User: A loop methionine sits beside a helix rich in small side chains on my target, the enamine deaminase RidA. How does my 73-residue minibinder meet that site?

Target: MKRKLEAATVGPFSAGIISDGICYLSAQGGLDPMTGDVVPGGIRAETRQAMENIAAILASGGMTLDDVLTVTCYLTDISEWPAMNEEYASHFGADQILPARTAVAVAALPLNLRIEIAATARAPR

Starting binder: MKVEIEILAKRRNYIIFRVRMEDGSEAIFLARDGKLRAFVLPPKKAREVLKRVLEESGMTEEEFIKYVKELAQ

Predicted complex (target, then binder):
């Protein structure tokens, strides 16, 4: 049975969809939820904000980052991968089983974002 | 006004919590470094809930986050 997370969006899509025990999240960028602007501070700041946006959306459905199964990182500049990776890693605990992950370069992202992060998570039925 | 706070997640560097007001309005916040860093949409409603809680309690945002951290221990 398909259901939508209650987190609202500003476009023609859902923040998350739960079906058959899996939550599928739309990609999140480093957007300040108060203003809608890209956060200052470059790839590390954008990665931090994107991960925090994901964590908050998951919490609205009773999930945490411990429930994440897959992650896809979309970067506009692959040379920024090491700095992105350091910030990304800081969001997971030392004993946590880490999500499966892909990181790729793309030609551009909306709003001139440096990164967008998409994820799936295990969800309550 | 009665306010219900539910801790949804706690990690070393942030806390995520739900605030529910007596009239059924609610919002979800993420706090890190003594500041609110994320809201679950819709942001206008989240700001309204926060404003009401701070007015009713007489707390600053920083004081409110400290209070929530104490509840989470």
């Amino acid at each position: 049975m398909k259901r939508k997370l209650e987190a609202a969006t500003v476009g023609p899509f859902s923040a998350g969809i739960i079906s058959d025990g899996i939550c599928y999240l739309s990609a999140q960028g480093g957007l300040d939820p108060m203003t809608g602007d890209v956060v200052p501070g470059g790839i590390r700041a954008e990665t931090r904000q994107a991960m925090e946006n994901i964590a908050a959306i998951l919490a609205s459905g009773g999930m945490t980052l411990d429930d994440v199964l897959t992650v896809t990182c979309y970067l506009t500049d692959i040379s920024e991968w090491p700095a992105m990776n350091e910030e990304y890693a800081s969001h997971f605990g030392a004993d946590q089983i880490l999500p499966a992950r892909t990181a790729v370069a793309v030609a551009a992202l909306p709003l001139n974002l440096r990164i967008e992060i998409a994820a799936t998570a295990r969800a309550p039925r | 006004m009665k306010v219900e706070i539910e801790i949804l997640a706690k990690r070393r560097n942030y806390i995520i919590f739900r605030v529910r007001m007596e009239d059924g309005s609610e919002a979800i916040f993420l706090a890190r470094d003594g500041k609110l860093r994320a809201f679950v949409l819709p942001p206008k409603k989240a700001r309204e809930v926060l404003k009401r809680v701070l007015e009713e309690s007489g707390m600053t945002e920083e004081e409110f986050i400290k209070y929530v951290k104490e509840l989470a221990q």

Model: All structures and binding effects here are computed, and none of these binders has been made or measured. The binder lays its strands across that helix, with L8, Y14, I16, I28 and L30 covering the target's E52, A55, A59 and S60. Binder V40 sits among target A7, A56, I57 and S60, while binder F39 and R47 meet the methionine, M34. Binder R11 and R32 form salt bridges with target D66 and E52, respectively.

User: Is the N13L/V40W/P43W variant a stronger binder?

Model: No, it is predicted to be weaker, so the starting design remains the reference for the next round. Binder N13 has no steady contact and P43 only grazes target P33, but V40 is closely surrounded. The variant cannot be placed reliably on the target. Tryptophan may be too bulky at position 40, though this round cannot separate the three changes.

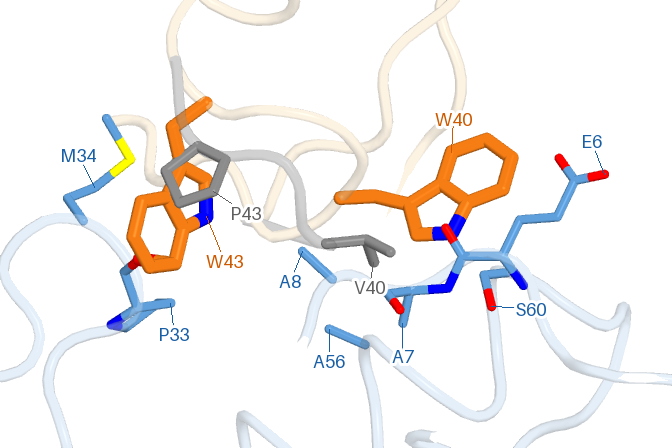
V40W and P43W near target E6, A7, A8, P33, M34, A56 and S60, with old side chains gray, new ones orange and target residues blue. Dashes in these pictures mark polar contacts in a single prediction; the text goes by what most predictions agree on, which may be fewer bonds.

User: Is binding to the target worse or better with I28->S?

Model: Worse, by prediction, and the change is dropped. Binder I28, on the third strand, rests against target S60. With serine the binding arrangement is uncertain, perhaps because a short polar group covers the helix less well.

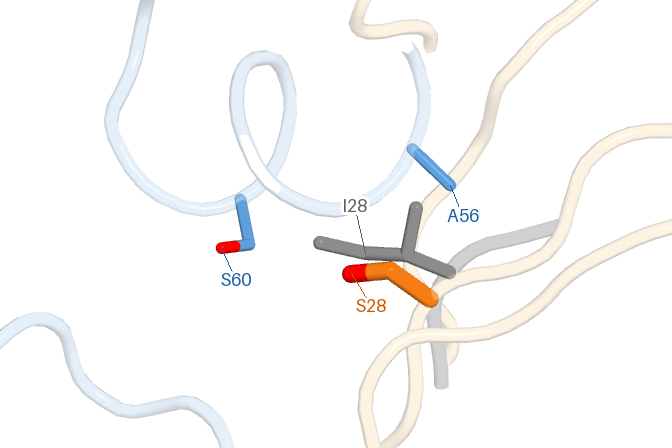
I28->S beside target A56 and S60.

User: Should R12->P be considered a downgrade from the reference?

Model: No, it is a large predicted upgrade and becomes the reference. Neither arginine nor proline at this loop position holds a steady target contact. Elsewhere, binder I28 gains target A56, and binder R37 trades a hydrogen bond with target Q49 for packing against P33 and M34. Binder I16 and F39 lose target A59 and M34, respectively. Proline restricts the backbone, so it may shape the loop in a way that reseats the binder.

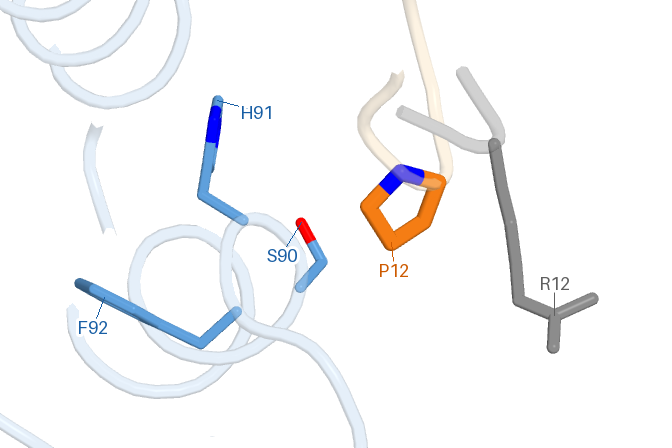
R12->P with target S90, H91 and F92.

User: Would R37->M/F39->M/V40->L leave it binding any differently from the reference?

Model: Yes, far more strongly in the predictions, and all three are carried forward. On the fourth strand, binder M37 keeps arginine's contacts with target P33 and M34, without the charge. In the following loop, M39 retains target P33 and A56 but gives up E52 and N53, which phenylalanine touches in the previous reference. Binder L40 keeps target A7, I57 and a backbone hydrogen bond with A8, and adds A56.

Elsewhere, binder I16 regains target A59, binder R32 hydrogen-bonds to target Q49, and binder K35 pairs with target D32, while binder I28 loses A56. Flexible nonpolar side chains plausibly fit this patch better, but no single change can take the credit.

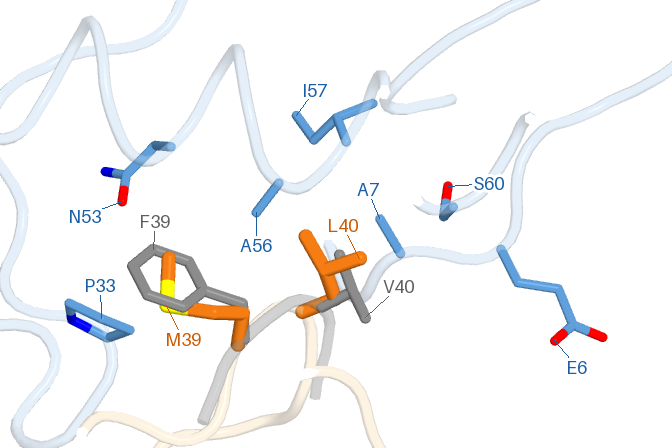
V40->L and F39->M among target E6, A7, P33, N53, A56, I57 and S60.

User: Does N13->I raise, lower or preserve binding?

Model: It lowers predicted binding sharply, so N13 stays. This binder loop residue only brushes target S90 and H91, yet isoleucine leaves no dependable model of the complex. Such light contacts don't explain the loss. Asparagine may permit a turn shape that isoleucine resists.

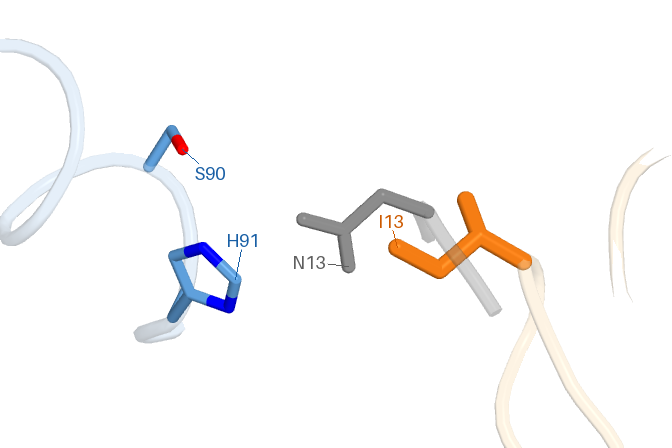
N13->I near target S90 and H91.

User: With L40->W, would you call the result a stronger or weaker binder?

Model: Much weaker, as computed, and the reference stands. Binder L40 nestles against target A7, A56 and I57 while its backbone bonds to A8. The tryptophan variant has no trustworthy placement. A ring too large for this space would fit both this result and the first round.

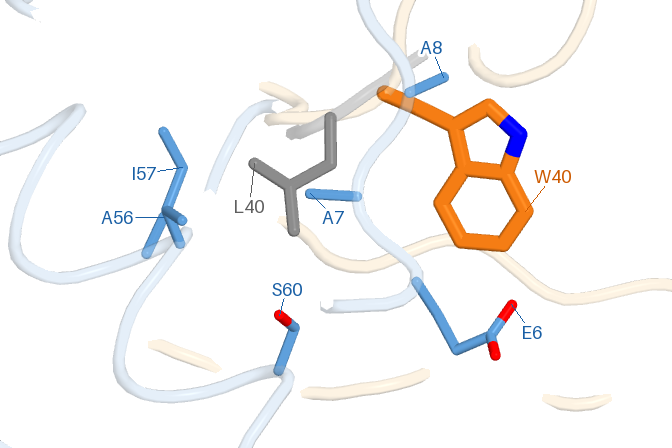
L40->W among target E6, A7, A8, A56, I57 and S60.

User: Is the L41->M/P42->D/L50->A variant a stronger binder?

Model: No, it is expected to be far weaker and is set aside. In the binder's loop, L41 skims target A8 and P33, and P42 leans on A8. Binder L50, in the first helix, meets target M34. The new contacts are unclear. Replacing a rigid proline with a charge, or shrinking the cover over M34, could each do harm, but neither is isolated.

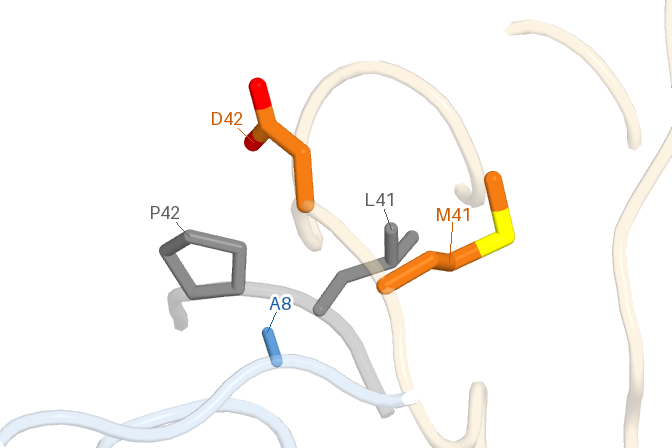
L41->M and P42->D beside target A8.

User: Is binding worse or better with L30->N?

Model: Far worse in the model, so leucine stays. From the third strand, binder L30 lies against target E52. Asparagine is similar in size, yet yields no convincing complex. Glutamate has a nonpolar stem, which leucine probably covers better than an amide can.

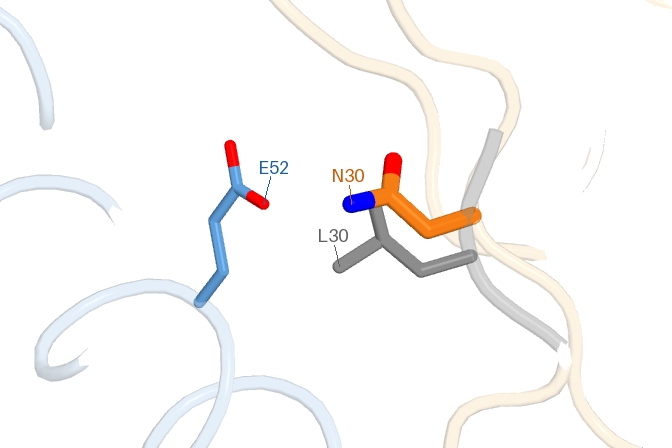
L30->N beside target E52.

User: Does Y14->K count as a downgrade from the reference?

Model: Yes, a steep predicted downgrade, and it is not kept. Binder Y14, on the second strand, covers target E52 and A55. Lysine could in principle pair with the glutamate, but the variant finds no clear seat. The ring's broad surface seems to matter more than an opposite charge.

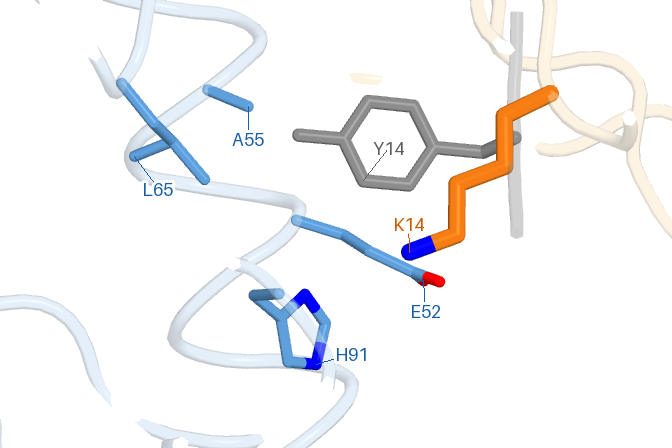
Y14->K with target E52, A55, L65 and H91.

User: Would L40->I make it bind any differently?

Model: Yes, it is predicted to bind far more weakly, so L40 remains. Leucine's contacts with target A7, A8, A56 and I57 give way to an uncertain arrangement. Isoleucine has the same size but branches nearer the backbone, as the earlier valine does. Shape therefore appears to matter here, though these contacts don't account for so large a drop.

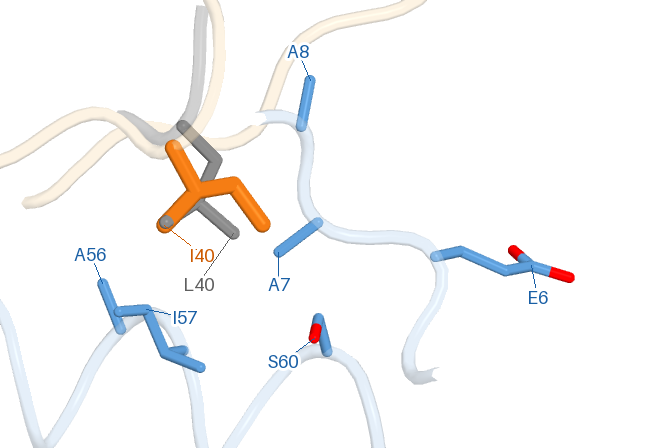
L40->I among target E6, A7, A8, A56, I57 and S60.

User: Does V3->I raise, lower or preserve binding?

Model: It roughly preserves predicted binding, and the reference keeps valine. Position 3 lies near the binder's amino terminus, where neither side chain steadily touches the target, so an extra carbon presumably has little to act on.

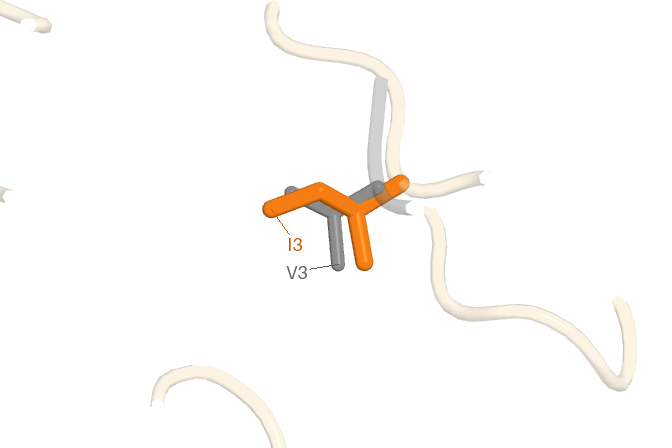
V3->I, with no target residue close enough to be drawn.

User: Would you call the R47->F variant stronger or weaker?

Model: Much weaker, by prediction, so arginine is retained. Binder R47, in the first helix, both presses against target M34 and hydrogen-bonds to its backbone. Phenylalanine's side chain cannot make that bond, which may explain the loss, though its own position is unresolved.

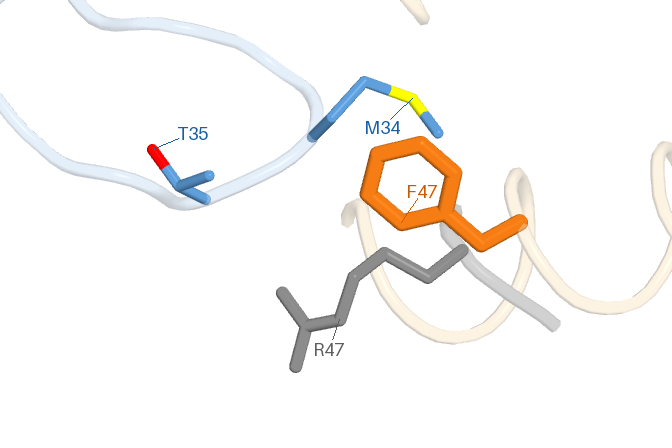
R47->F, laid onto the earlier design's pose, with target M34 and T35.

User: Is R11->E/L41->R/R47->Y a stronger binder?

Model: No, it is modelled as far weaker, and the reference holds. On the first strand, binder R11 has a salt bridge with target D66 and hydrogen bonds to Q96 and the H91 backbone. Glutamate instead lies against target T64 and L65, bonding to the latter's backbone. Binder R41 replaces leucine's faint contacts with a backbone bond to target P33, while binder Y47 still touches target M34 but loses the hydrogen bond.

Binder P12 gains target F92 and G93, and binder Y14 bonds to target H91. However, binder I28 leaves target S60, and binder R32 loses its bond to target Q49 and its packing against E52. The new contacts apparently fail to make up for the old, though the blame cannot be assigned to one change.

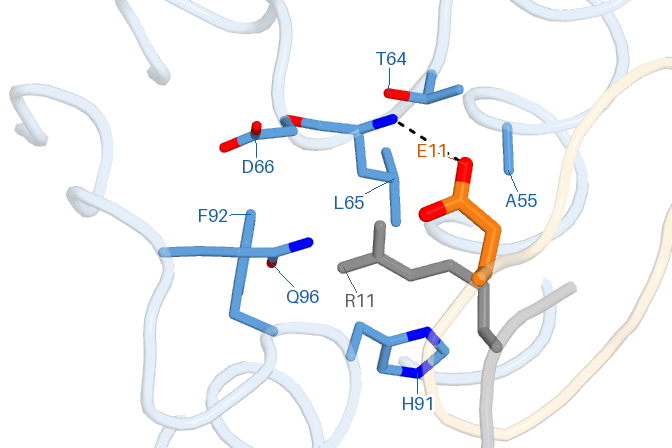
R11->E with target A55, T64, L65, D66, H91, F92 and Q96.

User: Is binding worse or better with N13->T?

Model: Far worse, as predicted binding goes, so N13 stays again. Its light touch on target S90 and H91 gives way to an ill-defined complex. Threonine is polar but branches next to the backbone like isoleucine, suggesting that loop geometry matters more than polarity alone.

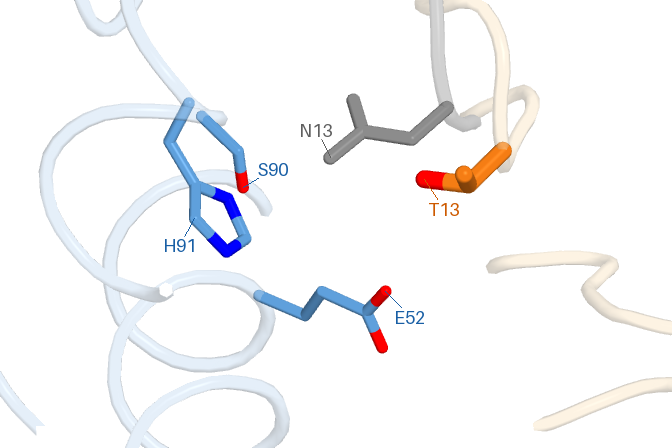
N13->T near target E52, S90 and H91.

User: Should A9->F/L40->I/L41->Q be considered a downgrade?

Model: Yes, a large one in the predictions, and none is adopted. Binder A9, on the first strand, just reaches target T64, and binder L41 only skirts target A8 and P33. The variant's contacts cannot be read with confidence. L40->I is already damaging alone and could suffice, so this says little about the other two.

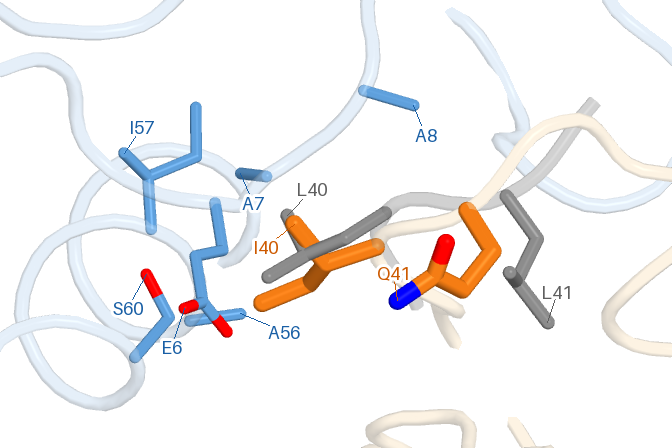
L40->I and L41->Q among target E6, A7, A8, A56, I57 and S60.

User: Would I16->R leave it binding any differently?

Model: Yes, far more weakly, according to the computation, and it is discarded. Binder I16, on the second strand, sits over target A55 and A59. Arginine gives no settled placement, probably because the alanines offer a long, charged side chain little room and no charge partner.

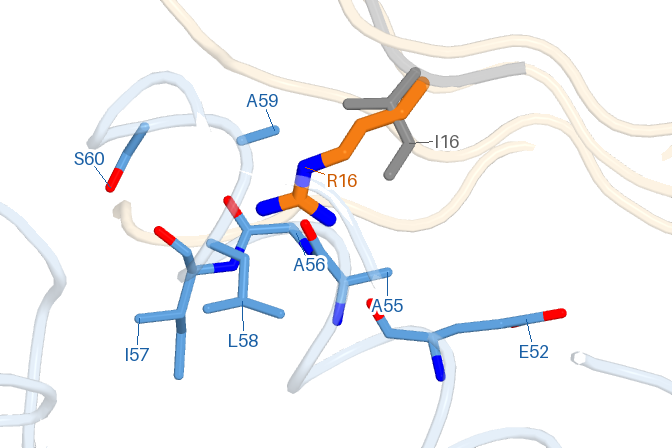
I16->R, laid onto the earlier design's pose, with target E52, A55, A56, I57, L58, A59 and S60.

User: Which design comes out best, and what does this target want?

Model: The best carries R12->P/R37->M/F39->M/V40->L and is predicted to bind far better than the start, with a confidently modelled interface.

Final binder: MKVEIEILAKRPNYIIFRVRMEDGSEAIFLARDGKLMAMLLPPKKAREVLKRVLEESGMTEEEFIKYVKELAQ

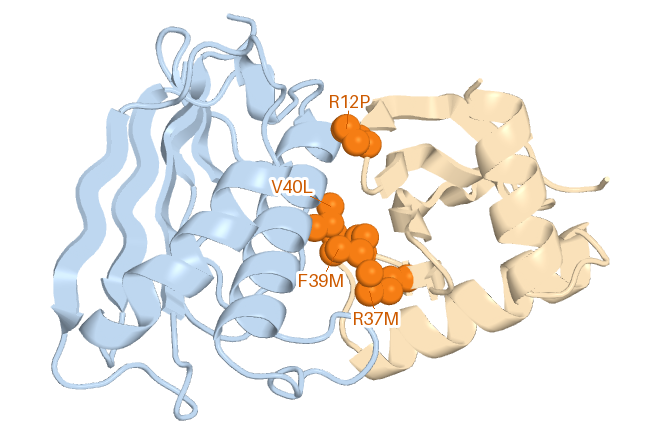
The whole final complex, with the target pale blue, the binder pale orange and side chains that differ from the start as orange spheres.

The predictions favor a largely nonpolar sheet over the target's helix from E52 to S60, supplied by binder L8, Y14, I16, I28 and L30. They favor leucine at binder position 40, against target A7, A56 and I57, with its backbone bonded to A8. Around target P33 and M34, they favor binder M37, M39, A46 and L50, though none is assessed alone, and a hydrogen-bonding arginine at 47. At the edges, binder R11, R32 and K35 pair with target D66, E52 and D32, respectively. Binder P12 and N13 are preferred despite scant contact, probably for loop shape.

They disfavor polar or charged replacements on that sheet, tryptophan or isoleucine at binder position 40, isoleucine or threonine at 13, and an aromatic ring in place of R47.